We start with a nanobody set against a YCII-related domain-containing protein from Actinomycetes, possibly just one domain of it.

The target: MKYVLLFVDTEQFAADLEAMSPADRDRAFERVDAWMAEHAGVIRGGSKLQGPHTATTVRLDAPEPIVTDGPFVEGKEVVSGYLEVDVADLDEALRMVRGWPGCPVVEIRPLES

The starting nanobody: QVQLVESGGGLVQAGGSLRLSCAASGFISSFRVMAWYRQAPGKQRELVAAITNNGIATYADFVKGRFTISRGNAKNTVYLQMNSLSVEDTAVYYCATARNWWYLYRPPYWGQGTQVTVSS

This is the structural model for those sequences.
């Protein structure tokens, strides 16, 4: 079964990363790389995203398209990355995510088949 | 700008061995992951093995136990030791590099590839 994992940064997590020494930040990235390596057999694709200040939002439900700078929802939780995974079931996805060493929130969404 | 040059491909008998090499040059200081991919005719390019600058390695399920990825002393070179080769291993092998594991499935830099042909 295929799922998308949406990795969500909080304001506190972003602040904590900013406050880290370069050495602590490198160790944090290494833990993420190790987790990715451990689960490489089930990961089918994904990417890290740039910050929400780089987003462009287009609203197409008006007579003319409305284009704004920033994410579609201005909130304290922002999507910072995604992975597509192919696992047996939701329980396997939950076990995989339980070991995630990065951001504090992960949304698991099944792909339509 | 990053350049990647693969070498070591060729024709080998089934059951034989090859060692692939990849040298990276250019602006590589922020690139923590190097990897080998392969593409057989008519197939999608697929990950074979990857390694971090700290030596953490992983392998695709289909090559685990037969292939070994390693880094050279200067950390700008990666090797793939391929043992017990079979006809299904026939492909063009590509070296790739990325800033971190997030980007391995869409690496920004690729080599030209080196052909591996396994005869029965």

Every structure and effect here is a model's prediction, plausible but unchecked by experiment. Residues are numbered sequentially along each chain, with no antibody scheme.

Let's see how the nanobody sits. Its CDR3 loop tucks W102 between a target helix and the neighbouring strands, flanked by W101, Y103 and Y105. Along that helix, CDR1's R32 pairs with target D33, while CDR2's N54, I56 and T58 meet target E30, A34 and A37, respectively. We compare each mutant with the parent, meaning the best design so far.

## Mutant 1: W102→Q

Binder W102 nestles among target F7, M36, S47, K48, G81, Y82, L83 and W100. Suppose it becomes glutamine. The predicted effect is negative, and we keep the parent. The model cannot place this mutant reliably, but a smaller, polar side chain is presumably a poor filling for a largely hydrophobic pocket.

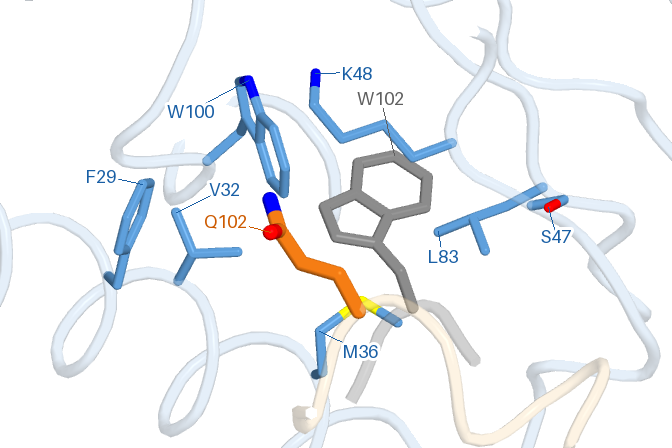
W102→Q, with the old side chain gray, the new one orange, and target residues including M36, L83 and W100 blue. The close-ups each come from a single predicted structure, whose polar contacts are dashed; the text goes by what most predictions agree on, which may be fewer bonds.

## Mutant 2: R32→V

In CDR1, R32 leans on target F29 and forms a salt bridge with D33. With valine here, the mutant is inferior by the score, so arginine stays. The new pose is uncertain, though valine evidently lacks the charge to pair with an aspartate, which may explain the loss.

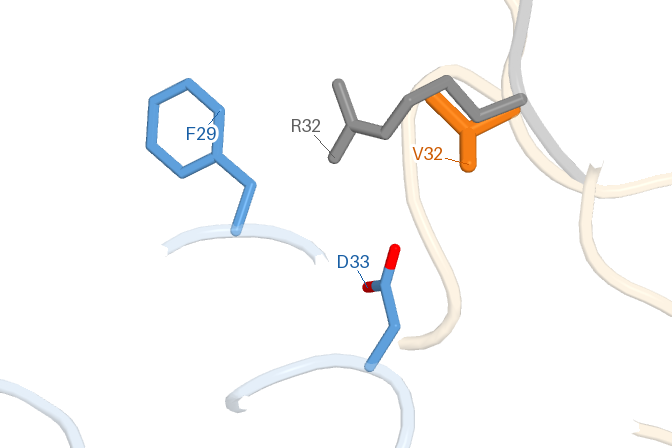
R32→V, laid onto the parent's pose, beside target F29 and D33.

## Mutant 3: W101→L

Now leucine replaces CDR3's W101, which lies against target D33, M36 and A37 and hydrogen-bonds to D33 through its backbone. The score is essentially unchanged, and tryptophan stays.

Leucine preserves those contacts. Binder T52 and N54 also settle against target D33 and E30, and binder W102 gains a hydrogen bond to the backbone of target S47. These additions may offset the smaller side chain.

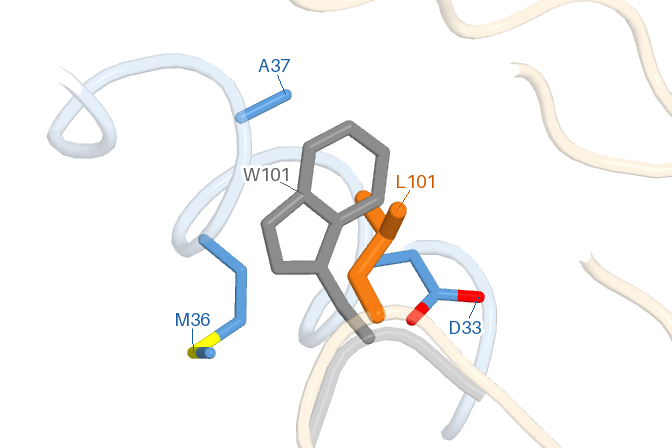
W101→L with target D33, M36 and A37.

## Mutant 4: Y103→R/Y105→I

Two CDR3 tyrosines change together. Y103, resting on target K48, becomes arginine, and Y105, covering target I43 and G45, becomes isoleucine. By the model, this mutant is less likely to bind, and neither change is kept. We have no dependable pose to inspect. Repulsion from the lysine or the loss of aromatic surface could be responsible, and we cannot separate the two changes.

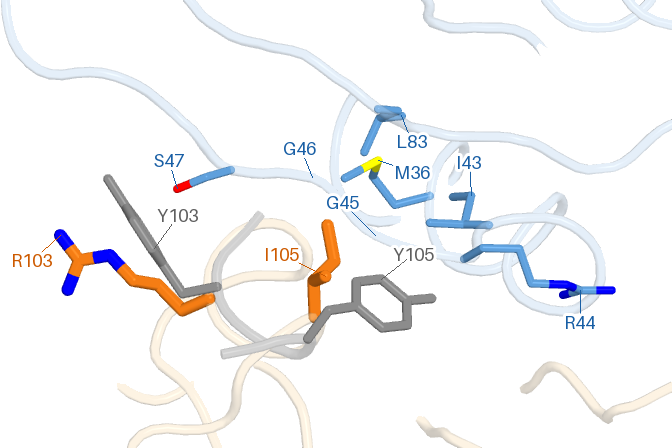
Y103→R/Y105→I with target residues including I43, G45 and S47.

## Mutant 5: N54→E

Over in CDR2, N54 hydrogen-bonds to target E30. What does glutamate do here? The predicted effect is neutral, so the parent stands. Binder E54 rests against E30, bringing two negative charges together. Perhaps the contact offsets the repulsion, or the original bond was worth little.

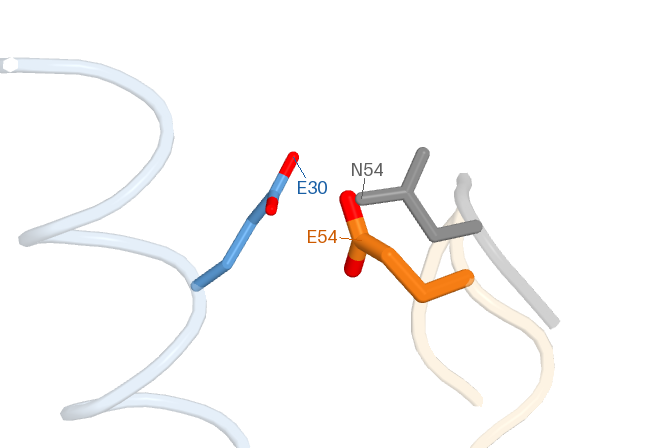
N54→E next to target E30.

## Mutant 6: N54→S

The same asparagine, with its hydrogen bond to target E30, now shrinks to serine. This mutant is superior by the score and becomes the parent. Serine makes no lasting contact with the target, and binder Y103 slips off target K48. The contacts don't explain the gain, though they suggest the bond to E30 is dispensable.

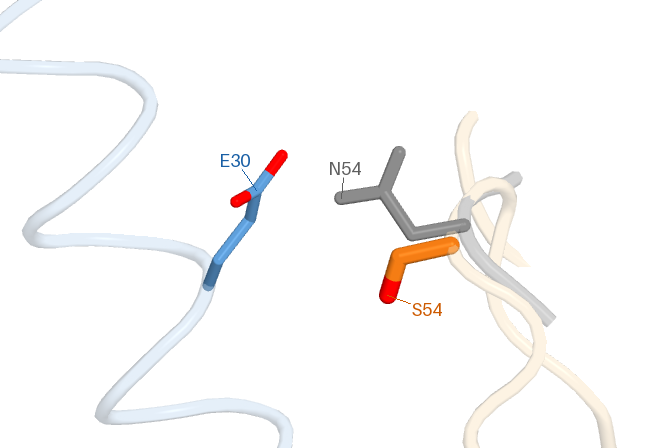
N54→S next to target E30.

## Mutant 7: T58→A

Further along CDR2, T58 touches target A37 and A40 and hydrogen-bonds to the backbone of A37. It becomes alanine. The predicted effect is strongly positive, and we carry A58 forward with S54.

Only the nonpolar contact with A37 remains. A lone methyl group may fit this alanine-rich stretch of helix more comfortably than branched threonine. Remember, too, that a polar group must give up water to bond across an interface, so a hydrogen bond need not be a net benefit.

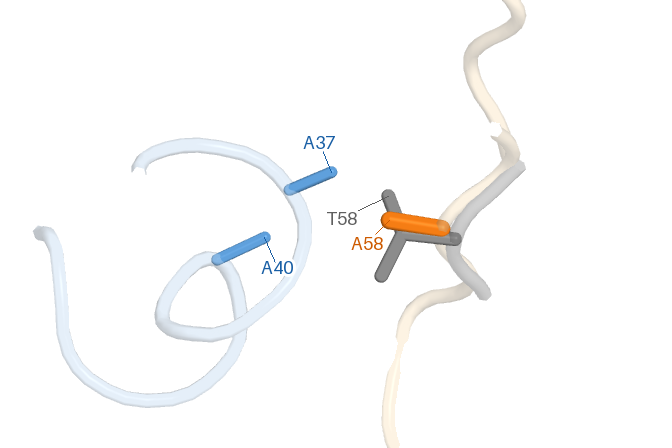
T58→A beside target A37 and A40.

## Mutant 8: W101→L

Leucine again replaces binder W101, which in this parent still meets target D33, M36 and A37. This time the mutant is inferior by the score, and we set it aside.

Leucine retains those contacts and the backbone hydrogen bond. Binder T52 and I56 gain contact with target D33, and Y105 with target R44, but binder W102 loses target M36. That disturbance may be the cost. Notice that one change can fare differently in different parents.

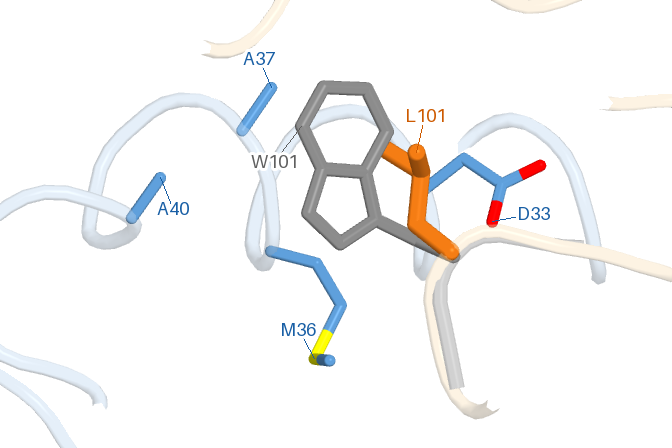
W101→L with target D33, M36, A37 and A40.

## Mutant 9: A57→T/Y103→Q

CDR2's A57, which has no stable partner on the target, becomes threonine. CDR3's Y103, back against target K48 in this parent, becomes glutamine. The model finds this mutant more likely to bind, and both changes join the parent. T57 just grazes target A37, while Q103 holds no consistent contact. These contacts offer little explanation, and neither change can take the credit alone.

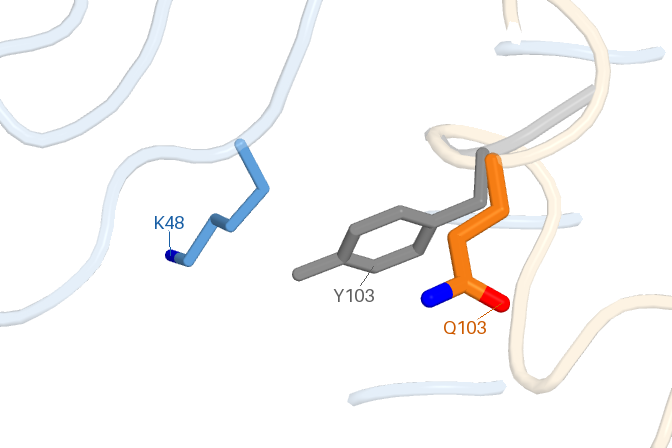
The Y103→Q change near target K48.

## Mutant 10: P108→G

P108 lies in CDR3 without any regular contact with the target, and here it becomes glycine. The predicted effect is strongly negative, so proline stays. Glycine doesn't engage the target either, so we must look beyond contacts. Proline restricts the backbone and glycine frees it, which suggests that P108 helps hold the loop in shape.

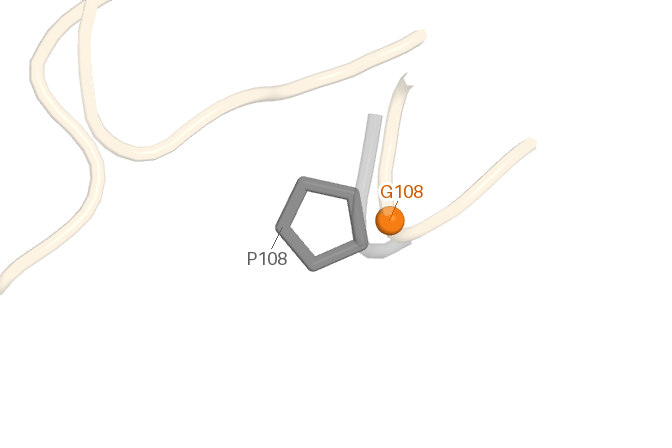
P108→G, with no target residue near enough to draw.

## Mutant 11: W101→K

Next, lysine takes the place of binder W101, over target D33, M36 and A37. By the model, binding is far less likely, and the parent is retained. No trustworthy pose emerges. Although lysine could in principle pair with D33, its charge probably suits the nonpolar M36 and A37 much less than tryptophan or leucine does.

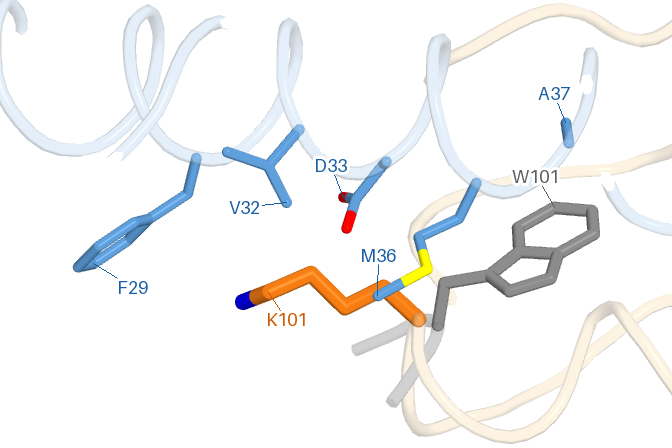
W101→K with target residues including D33, M36 and A37.

## Mutant 12: T52→V

CDR2's T52 only brushes target D33. Valine keeps its shape while swapping a hydroxyl for a methyl. The mutant is inferior by the score and is dropped. Valine brushes D33 just as lightly, so the contacts reveal no cause. Possibly a polar group is more at home beside that charge.

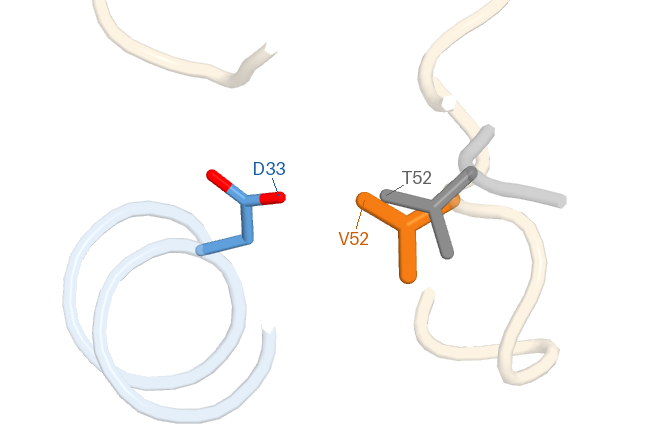
T52→V near target D33.

## Mutant 13: S54→A/A58→D

Within CDR2, S54, now skimming target E30, becomes alanine, while A58, seated on target A37, becomes aspartate. Together they have a large negative predicted effect, and we keep neither. A54 lies against E30, and D58 makes only glancing contact with target A37 and A40. A charge facing those alanines is a reasonable suspect, but neither change is tested alone.

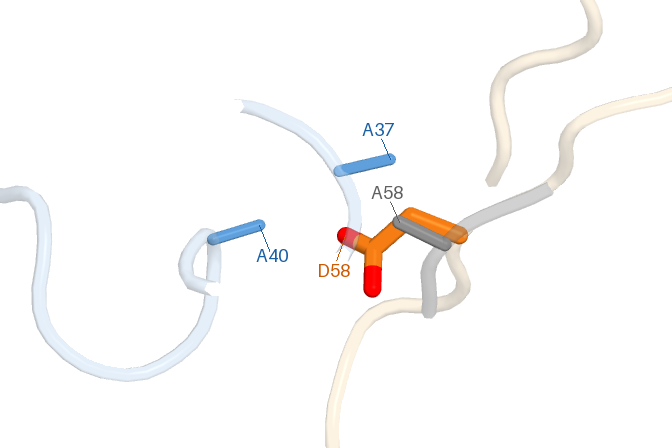
The A58→D change beside target A37 and A40.

## Mutant 14: Y105→P

Back in CDR3, proline replaces Y105, which covers target I43 and G45. This mutant is far inferior by the score, so tyrosine remains. Proline reaches G45 but loses I43, and binder W101 loses its backbone hydrogen bond to target D33. Proline likely both removes useful surface and distorts the loop.

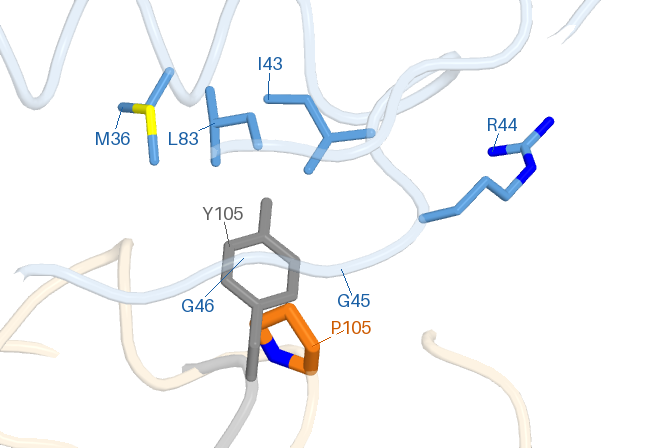
Y105→P with target residues including I43, R44 and G45.

## Mutant 15: W102→E

In this parent, binder W102 touches target F7, M36, S47, K48, G81, L83 and W100. With glutamate there, the model rates binding much less likely, and we stay with the parent.

Glutamate meets only M36 and S47, and binder W101 loses its backbone bond to target D33. Binder T52 and I56 pick up D33, and Y105 picks up target R44, but these apparently cannot make up for a charge in an underfilled hydrophobic pocket.

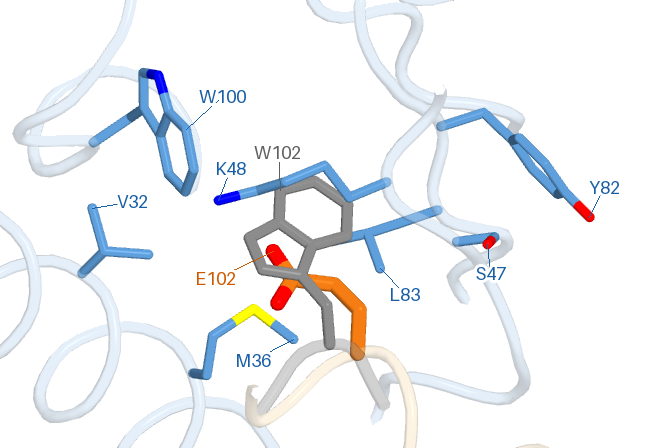
W102→E among target residues including M36, S47, L83 and W100.

## Mutant 16: W101→L/W102→P

Both CDR3 tryptophans now change: W101, on the target helix at D33, M36 and A37, to leucine, and W102, in the adjoining pocket, to proline. The predicted effect is strongly negative, and the pair is discarded. The model settles on no reliable arrangement. Emptying the pocket probably hurts, though leucine at 101 has carried a cost of its own before.

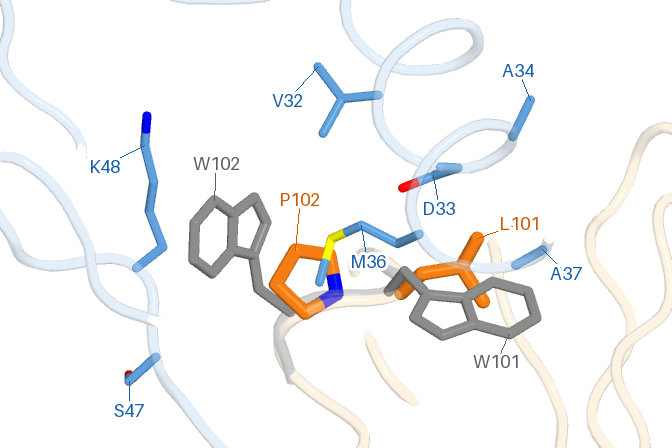
W101→L/W102→P, laid onto the parent's pose, with target residues including D33, M36, S47 and K48.

## Mutant 17: W102→M

What about methionine, hydrophobic and flexible, in the pocket that binder W102 fills? It is inferior by the score, so tryptophan stays. Methionine keeps target M36, S47, K48 and L83 but misses F7, G81 and W100, while binder Y105 gains target R44. The penalty is milder than glutamate's, suggesting that hydrophobicity helps but the pocket also favors a broad ring.

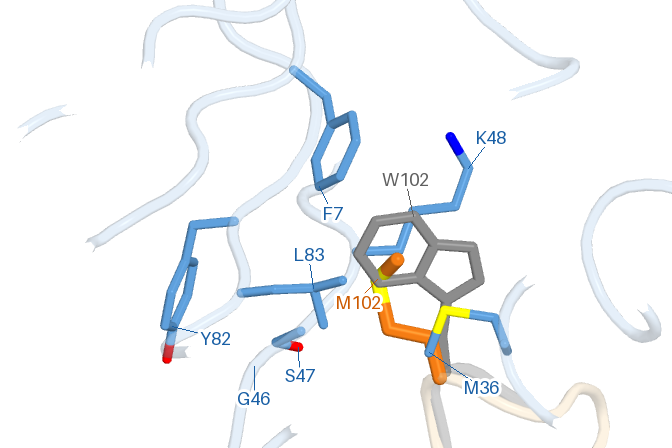
W102→M among target residues including F7, M36, K48 and L83.

## Mutant 18: T52→S

Binder T52, at the fringe of target D33, becomes serine. The two designs are about level by the score, and we keep threonine. Serine has no persistent target contact, while binder I56 gains one with D33. Taken with the valine result, this hints that the hydroxyl matters more than the methyl.

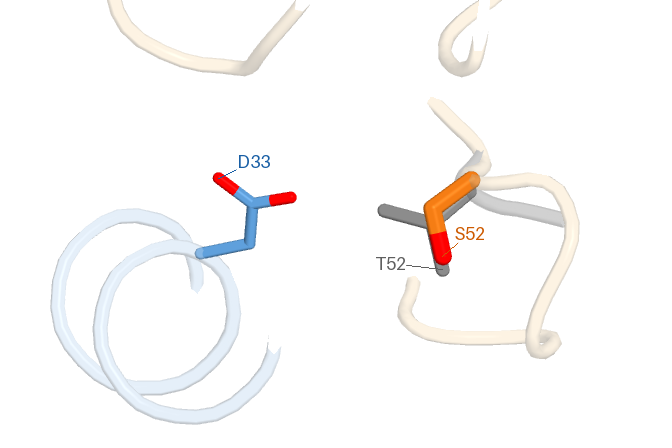
T52→S near target D33.

## The resulting design

The best design overall is mutant 9, carrying N54→S/A57→T/T58→A/Y103→Q. It is far superior to the start by the score, and its interface is predicted with confidence.

Its sequence: QVQLVESGGGLVQAGGSLRLSCAASGFISSFRVMAWYRQAPGKQRELVAAITNSGITAYADFVKGRFTISRGNAKNTVYLQMNSLSVEDTAVYYCATARNWWQLYRPPYWGQGTQVTVSS

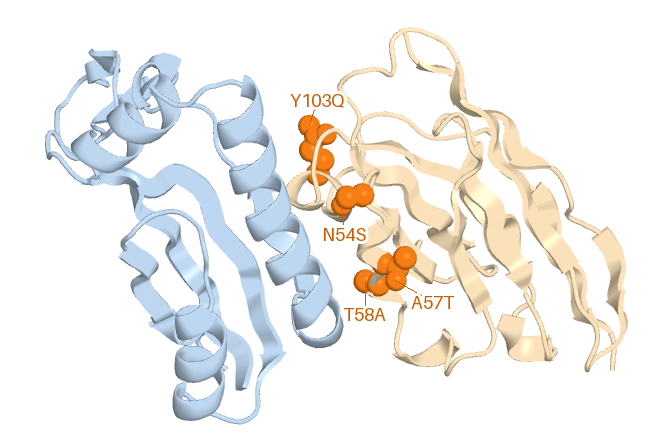
The whole final complex, with the target pale blue, the binder pale orange, and side chains that differ from the start as orange spheres.

So what does this target want? The predictions favor an aromatic CDR3: W102 filling the pocket lined by target F7, M36, L83 and W100, W101 lying on the helix with its backbone bonded to target D33, and Y105 covering target I43 and G45. They also favor binder R32 for its salt bridge to D33, and P108, probably for loop shape.

In CDR2, where I56 rests on target A34, the model prefers modest side chains nearby: alanine at 58 against target A37, serine at 54, and a hydroxyl-bearing residue at 52. Binder T57 and Q103 are supported only as a pair.

The predictions argue against charged or smaller replacements for the two tryptophans, proline at 105, glycine at 108 and, less certainly, aspartate at 58. They favor preserving the hydrophobic core of the interface while trimming the binder at 54 and 58, even at the price of hydrogen bonds.